# Mutations at the interface of a nanobody and an FeS-binding protein

The nanobody covers a β-sheet face of an FeS-binding protein from Planctomycetota. This surface has a nonpolar patch built around an exposed phenylalanine, bordered by acidic and basic side chains.

Target sequence: MSPRKFFCTFPQERISEPIISHTLGEKFGVVPNIRAASIDDAVALVAVEIEGDPEQIEKAVAYLVEKGVKVEEMAADGENPSA

Starting nanobody sequence: QVQLVESGGGLVQAGGSLRLSCAASGSISNAYLLGWYRQAPGKQRELVAVILGRHPREYADSVEGRSTISSDNAKNTVYLQLSSLKPEDTAVYYCNARLLDRSDYYRFEGYWGQGTQVTVSS

Modelled complex:
């Protein structure tokens, strides 16, 4: 099962919450793998690959959006992103 | 390396307006984040306004309705228009750019300017 790639931007008030490191796995049974991050006192930008059941990945993304996280799905390795 | 230089700050009376500019030394057309932040003495740096990818522009509640962020990629410049200025807007205003090369998804380059002082007198 190929992981789906996301670029997430966390607002300042969400930087300290363990959403990726804990909550996504607990609530949705998905496995997030953080690949890169650019974090300071103002914003966190995180490149994360999420593995799991496709329906649960969709729910995890919806949860991120509900929490104010800006999410952009990136192309899989060697593929162009769909429109 | 990209350098960011803010300008347009200064002393202004309450109710006035300012336009802040942030000139970049290189292209910002691929920027994922272009933003303005501010820091008053003794406070944490806080968001004022941000252009973030393809998402709608975001503004802090404290400036919603009286600020506009924009960019001019041909000039490599980001702007912040502030109106109805209040003494509480007094701060150093910083420009931030985070560049993402989408061909190298795992690479971010982040830059802050040196800041420009805005002082609002009552």
């Amino acid at each position: 099962m190929s992981p789906r790639k996301f670029f997430c931007t966390f607002p300042q008030e969400r930087i300290s919450e363990p959403i990726i490191s804990h909550t996504l796995g607990e609530k949705f049974g998905v496995v997030p793998n953080i690949r890169a991050a650019s974090i300071d006192d103002a914003v966190a930008l995180v490149a994360v690959e999420i593995e799991g059941d496709p329906e649960q990945i969709e729910k995890a993304v919806a949860y991120l959006v509900e929490k104010g996280v800006k999410v952009e799905e990136m192309a899989a390795d060697g593929e162009n992103p769909s429109a | 390396q990209v350098q960011l230089v803010e300008s347009g700050g200064g002393l202004v009376q309450a109710g006035g307006s300012l336009r802040l500019s942030c000139a970049a030394s290189g292209s910002i057309s691929n920027a994922y984040l272009l933003g303005w932040y501010r820091q008053a003495p003794g406070k944490q740096r806080e968001l004022v306004a941000v252009i973030l990818g393809r998402h709608p522009r975001e503004y802090a509640d404290s400036v919603e309705g009286r600020s506009t962020i924009s960019s001019d990629n041909a000039k490599n410049t980001v702007y912040l228009q502030l109106s109805s200025l209040k003494p509480e807007d007094t701060a150093v205003y910083y420009c931030n750019a985070r560049l993402l090369d989408r061909s190298d998804y795992y690479r971010f380059e982040g830059y802050w300017g040196q800041g420009t002082q805005v002082t609002v007198s009552s």

All structures and effects on binding are computed rather than measured, and may be mistaken. Numbering is sequential along each chain and follows no antibody scheme. Each variant is made from the incumbent, the best design so far, and compared with it.

## P56Y

Binder Pro56, in CDR2, makes no steady contact with the target. Predicted affinity falls when it becomes tyrosine. The variant cannot be placed reliably on the target, so contacts do not explain the loss.

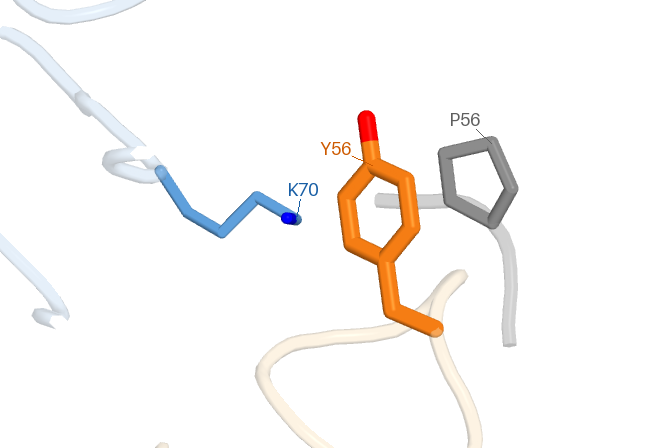
P56Y near target Lys70, with the old side chain gray, the new one orange and target residues blue. Dashes in these pictures mark polar contacts in a single prediction; the text goes by what most predictions agree on, which may be fewer bonds.

## S29G + P56Y

The same tyrosine is paired with a glycine at CDR1 Ser29, which also lacks a steady contact. The pair is predicted to weaken binding. The docking is again uncertain, and glycine evidently does not rescue P56Y.

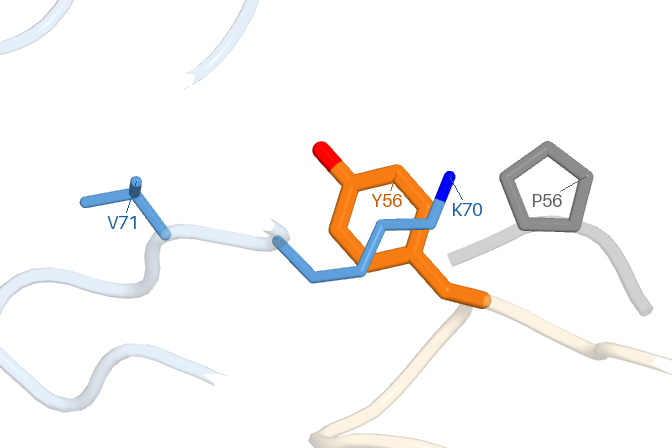
P56Y with target Lys70 and Val71.

## L52A

Binder Leu52, in CDR2, rests against target Thr9 and Lys70. With alanine here, predicted affinity falls. No dependable pose emerges, but a methyl group is plausibly too short to fill that space.

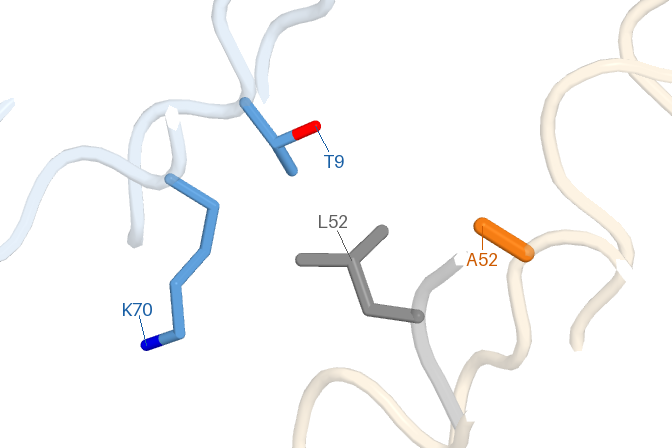
L52A with target Thr9 and Lys70.

## L52S + R102I

Serine replaces the same leucine, and isoleucine replaces CDR3 Arg102, which forms a salt bridge with target Glu72 and touches Met74. These mutations are predicted to weaken binding. The binding mode is unresolved. Lost packing at position 52 would fit the alanine result, although R102I may contribute.

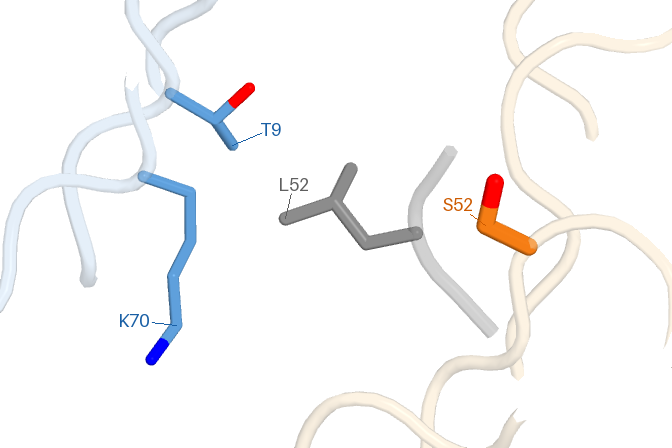
L52S, superimposed on the earlier design's pose, with target Thr9 and Lys70.

## Y106W + G110E

In CDR3, Tyr106 lies against target Arg35 and hydrogen-bonds to Glu49, while Gly110 has no stable partner. Predicted affinity falls for the double mutant. With no reliable model of the complex, the loss cannot be traced to either mutation.

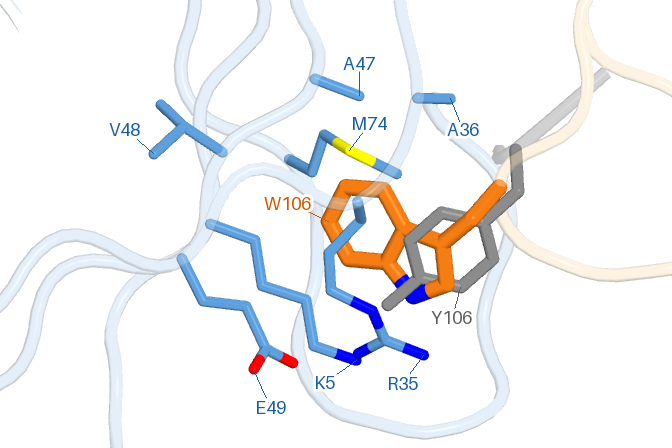
Y106W among target residues including Lys5, Arg35, Ala47, Glu49 and Met74.

## Y32W + L52V

CDR1 Tyr32 contacts target Phe7, and binder Leu52 contacts Thr9 and Lys70. Predicted affinity is essentially unchanged, and the starting design remains the incumbent.

Trp32 keeps Phe7 and reaches target Leu45, Glu72 and Pro81, while Val52 retains both of leucine's partners. Hydrogen bonds appear elsewhere to target Asp40, Glu72 and Ser82, and a contact with Ala42 is lost. A broader set of contacts need not improve the prediction.

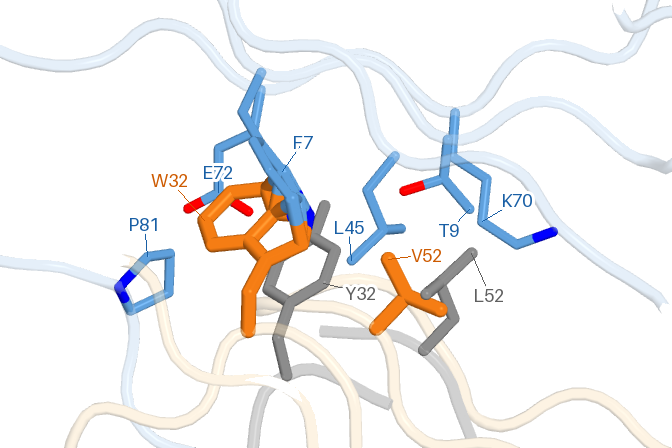
Y32W and L52V with target Phe7, Thr9, Leu45, Lys70, Glu72 and Pro81.

## R98Q + F108I

CDR3 Arg98 forms a salt bridge with target Asp40, hydrogen-bonds to Ser38 and touches Leu45. In the same loop, Phe108 covers target Phe7 and Ala36 through Ser38. Replacing both is predicted to weaken binding. The pose is uncertain, but the missing charge, the missing aromatic ring or both could be responsible.

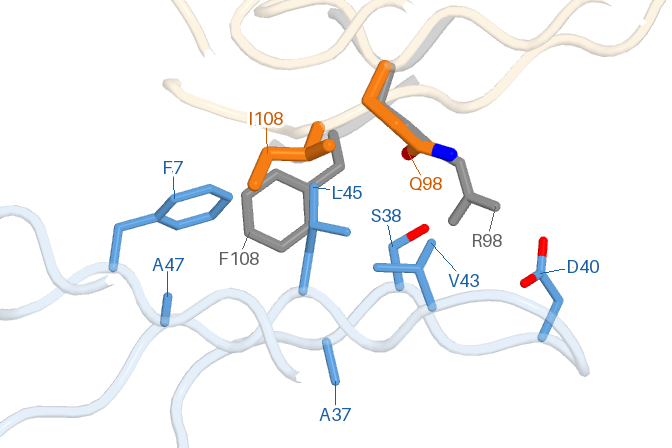
R98Q and F108I, overlaid on the earlier design's pose, near target Phe7, Ala37, Ser38, Asp40 and Leu45.

## R98E + Y105F

This variant reverses the charge facing target Asp40 and removes the hydroxyl of CDR3 Tyr105, which lies on target Lys5 and Met74. Predicted affinity falls. No trustworthy pose is obtained. Repulsion between binder Glu98 and target Asp40 is a likely cause, though Y105F is not tested separately.

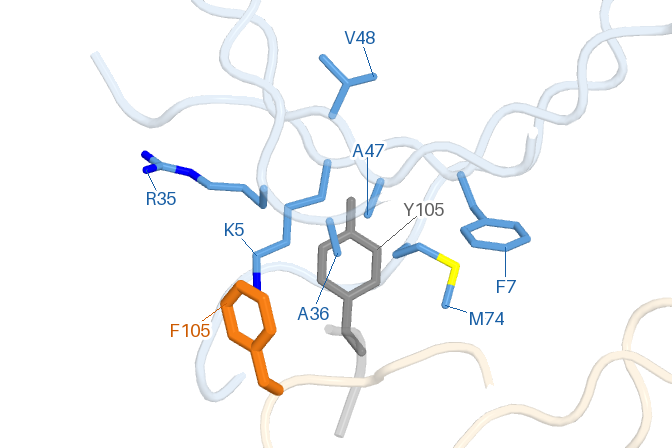
Y105F, overlaid on the earlier design's pose, with target residues including Lys5, Phe7, Arg35 and Met74.

## Y32K + R102M

Binder Tyr32, on target Phe7, becomes lysine, and binder Arg102, on target Glu72 and Met74, becomes methionine. Predicted affinity rises sharply, and this variant becomes the incumbent.

Lys32 still lies against Phe7 and adds a hydrogen bond to target Asn80. Met102 gives up the salt bridge and packs against target Met74 and Gly78. In the framework, Tyr37 gains a hydrogen bond to target Asp40 as Leu47 takes over its contact with Ala42. Binder Phe108 also reaches target Leu45.

Lysine may suit this site because its hydrocarbon stem can cover the phenyl ring while its amine meets the target's polar, acidic C-terminal region. Methionine offers Met74 a flexible nonpolar partner. Neither mutation can be credited alone.

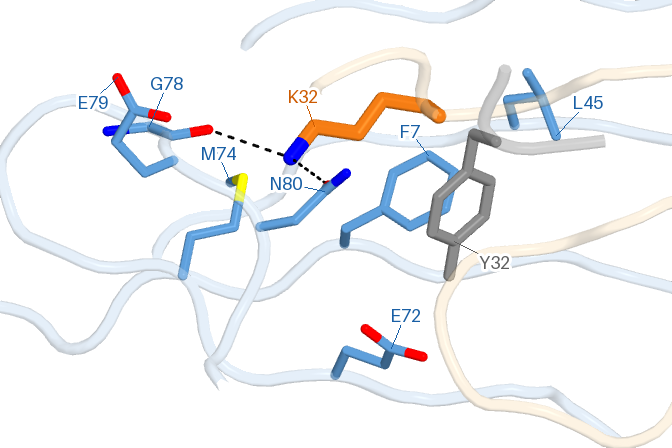
Y32K with target residues including Phe7, Glu72, Glu79 and Asn80.

## L100W

In the incumbent, CDR3 Leu100 sits against target Ala47 and Met74. Tryptophan is predicted to weaken binding greatly. It keeps both partners and adds Phe7, and binder Lys32 gains a salt bridge to target Glu72, but binder Tyr106 loses Ala47. The indole may crowd its neighbors, although the contacts hardly explain so large a loss.

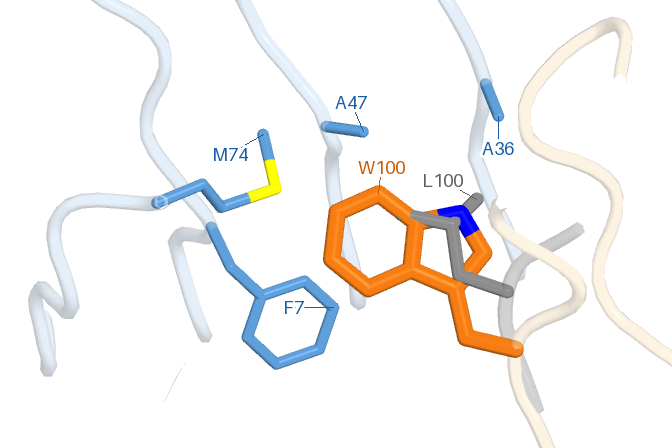
L100W with target Phe7, Ala36, Ala47 and Met74.

## Y106F

Binder Tyr106 touches target Arg35 and Ala47 and hydrogen-bonds to Glu49. Without its hydroxyl, predicted affinity falls. Phe106 retains only Arg35, which suggests that this position benefits from reaching Ala47 and Glu49.

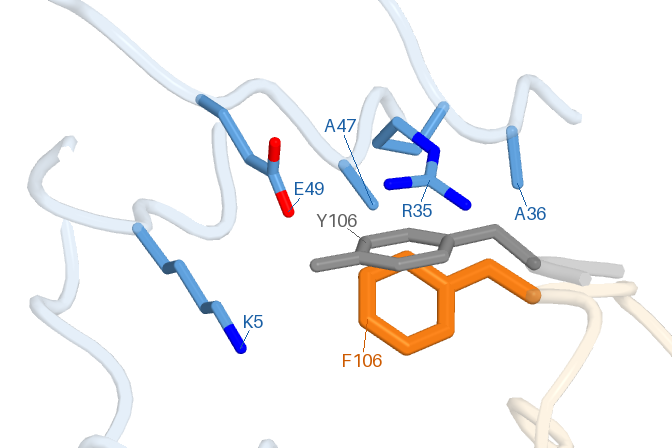
Y106F with target Lys5, Arg35, Ala36, Ala47 and Glu49.

## G53P + P56Y

In CDR2, Gly53 only grazes target Glu72, and Pro56 has no steady contact. Together the mutations are predicted to strengthen binding, and both are carried forward.

Pro53 packs against target Phe7, Glu72, Pro81 and Ser82, and Tyr56 replaces binder His55 against target Lys70. CDR1 residues Ser29, Ala31 and Lys32 gain backbone-mediated hydrogen bonds to target Ser82, Ala83 and Pro81, respectively. Proline may stiffen CDR2 and help seat the target's C-terminal tail. P56Y alone was unfavorable in the starting design, so it either depends on its context or is outweighed by G53P.

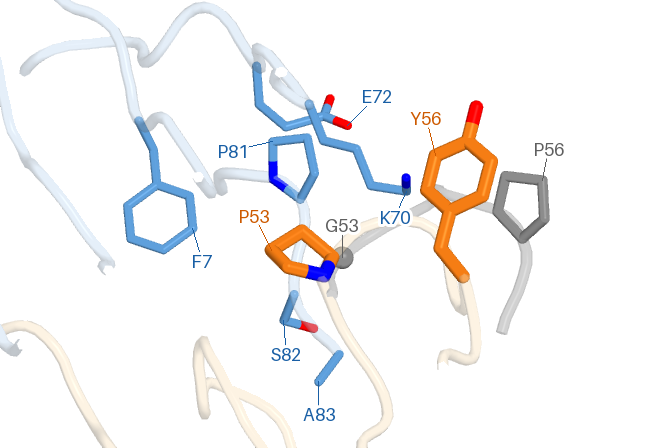
G53P and P56Y with target Phe7, Lys70, Glu72, Pro81, Ser82 and Ala83.

## S29T + R107N

Binder Ser29 now makes a backbone hydrogen bond to target Ser82, while CDR3 Arg107 only brushes Ala36. Predicted affinity falls steeply. Neither new residue holds a contact, and binder Pro53 loses target Pro81. A loosened hold on the tail is a plausible cause, but R107N may share responsibility.

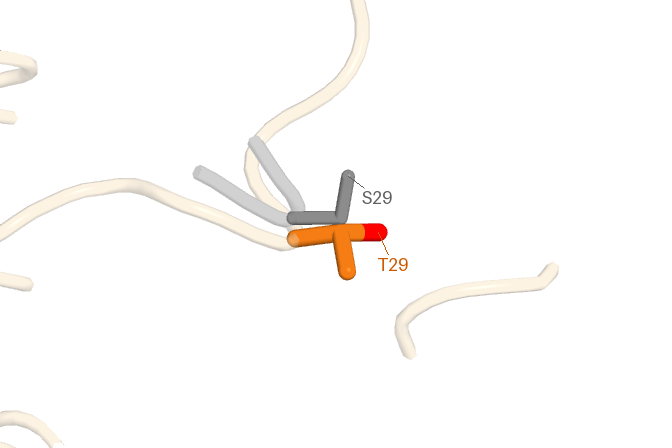
S29T, with the old binder superimposed on the new pose and no target residue close enough to draw.

## Y56F

Binder Tyr56 lies along target Lys70. Predicted affinity holds about level with phenylalanine, so the incumbent keeps tyrosine. Phe56 makes the same contact, implying that the hydroxyl adds little.

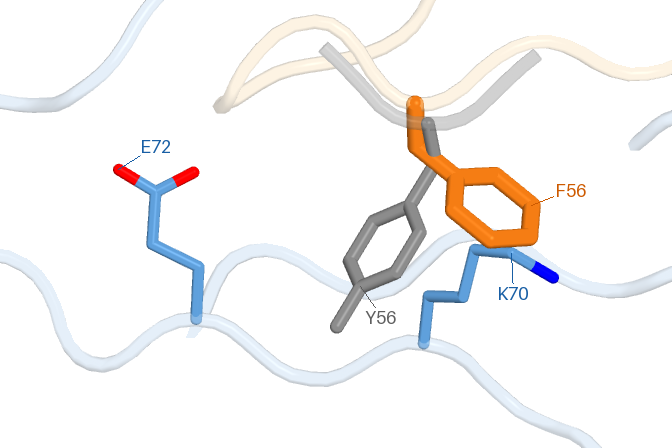
Y56F with target Lys70 and Glu72.

## L33Q

CDR1 Leu33 packs against target Leu45. Glutamine here is predicted to weaken binding substantially. It makes only glancing contact with target Val43, Leu45 and Ala83, probably because a polar amide is a poor match for these nonpolar side chains.

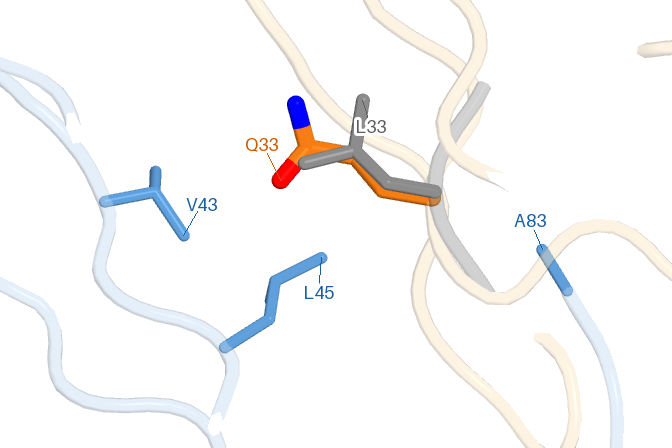
L33Q with target Val43, Leu45 and Ala83.

## R54K + M102N

CDR2 Arg54 contacts target Glu72 and Pro81, forming a salt bridge with the former, and shares a backbone hydrogen bond with Ser82. Binder Met102 rests on target Met74. With both replaced, predicted affinity falls.

Lys54 keeps the packing and backbone bond but loses the salt bridge despite its charge. Asn102 merely skims target Met74, Gly78 and Asn80. Either loss could account for the result.

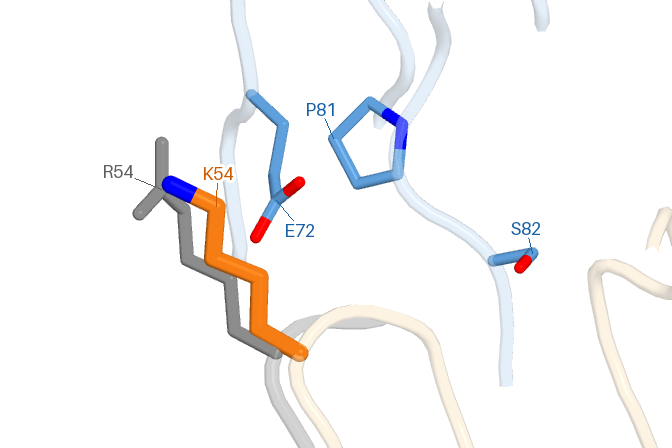
R54K with target Glu72, Pro81 and Ser82.

## Y106W

In this incumbent, Tyr106 touches target Arg35 and Ala47 but no longer hydrogen-bonds to Glu49. Predicted affinity rises with tryptophan, and the mutation is kept.

Trp106 retains both partners and adds target Lys5, Glu49 and Met74, so its larger ring appears to cover more of the sheet. The earlier loss with Y106W + G110E may therefore reflect G110E or the different background.

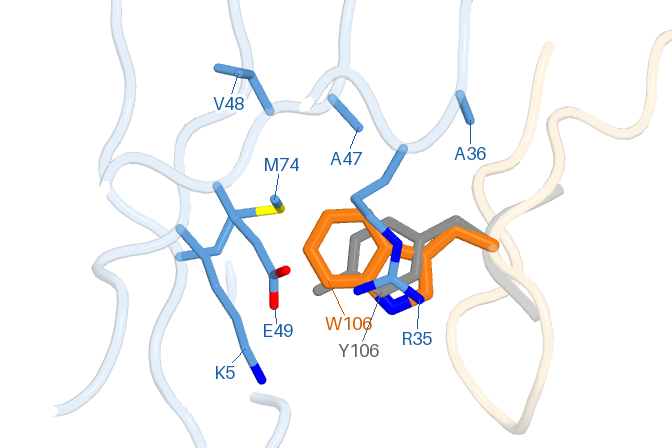
Y106W with target residues including Lys5, Arg35, Ala47, Glu49 and Met74.

## Y32K + G53P + P56Y + R102M + Y106W

The best design carries these five mutations. Its predicted affinity is far above that of the starting nanobody, and its interface is modelled with confidence.

Final sequence: QVQLVESGGGLVQAGGSLRLSCAASGSISNAKLLGWYRQAPGKQRELVAVILPRHYREYADSVEGRSTISSDNAKNTVYLQLSSLKPEDTAVYYCNARLLDMSDYWRFEGYWGQGTQVTVSS

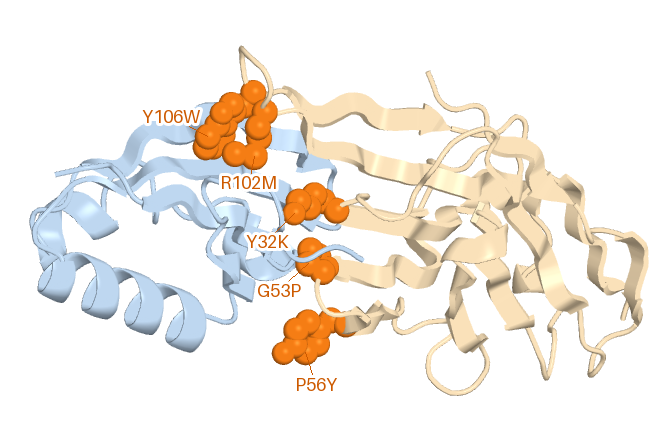
The final complex, with the target pale blue, the binder pale orange and the mutated side chains as orange spheres.

## What the predictions favor

On the target's sheet, the predictions favor nonpolar side chains sized to their sites. Binder Phe108 covers target Phe7 and the strand around Ala37, Leu33 meets target Leu45, Leu100 meets Ala47, and Met102 meets Met74. A broad aromatic ring suits binder position 106.

At the edges, the favored design pairs binder Arg98 with target Asp40, Arg54 with Glu72, and the untested Glu58 with Lys70. That lysine also takes an aliphatic side chain at binder position 52 and an aromatic ring at 56. Lys32 and Pro53, each introduced with a second mutation, link target Phe7 to the C-terminal tail, which is further held by backbone hydrogen bonds from binder positions 29, 31 and 54.

The predictions disfavor tryptophan at binder position 100, glutamine at 33, alanine at 52, phenylalanine at 106, and P56Y alone in the starting design. Paired mutations also argue, less directly, against replacing Ser29, Arg54, Arg98 or Phe108, or putting a short polar residue at 102.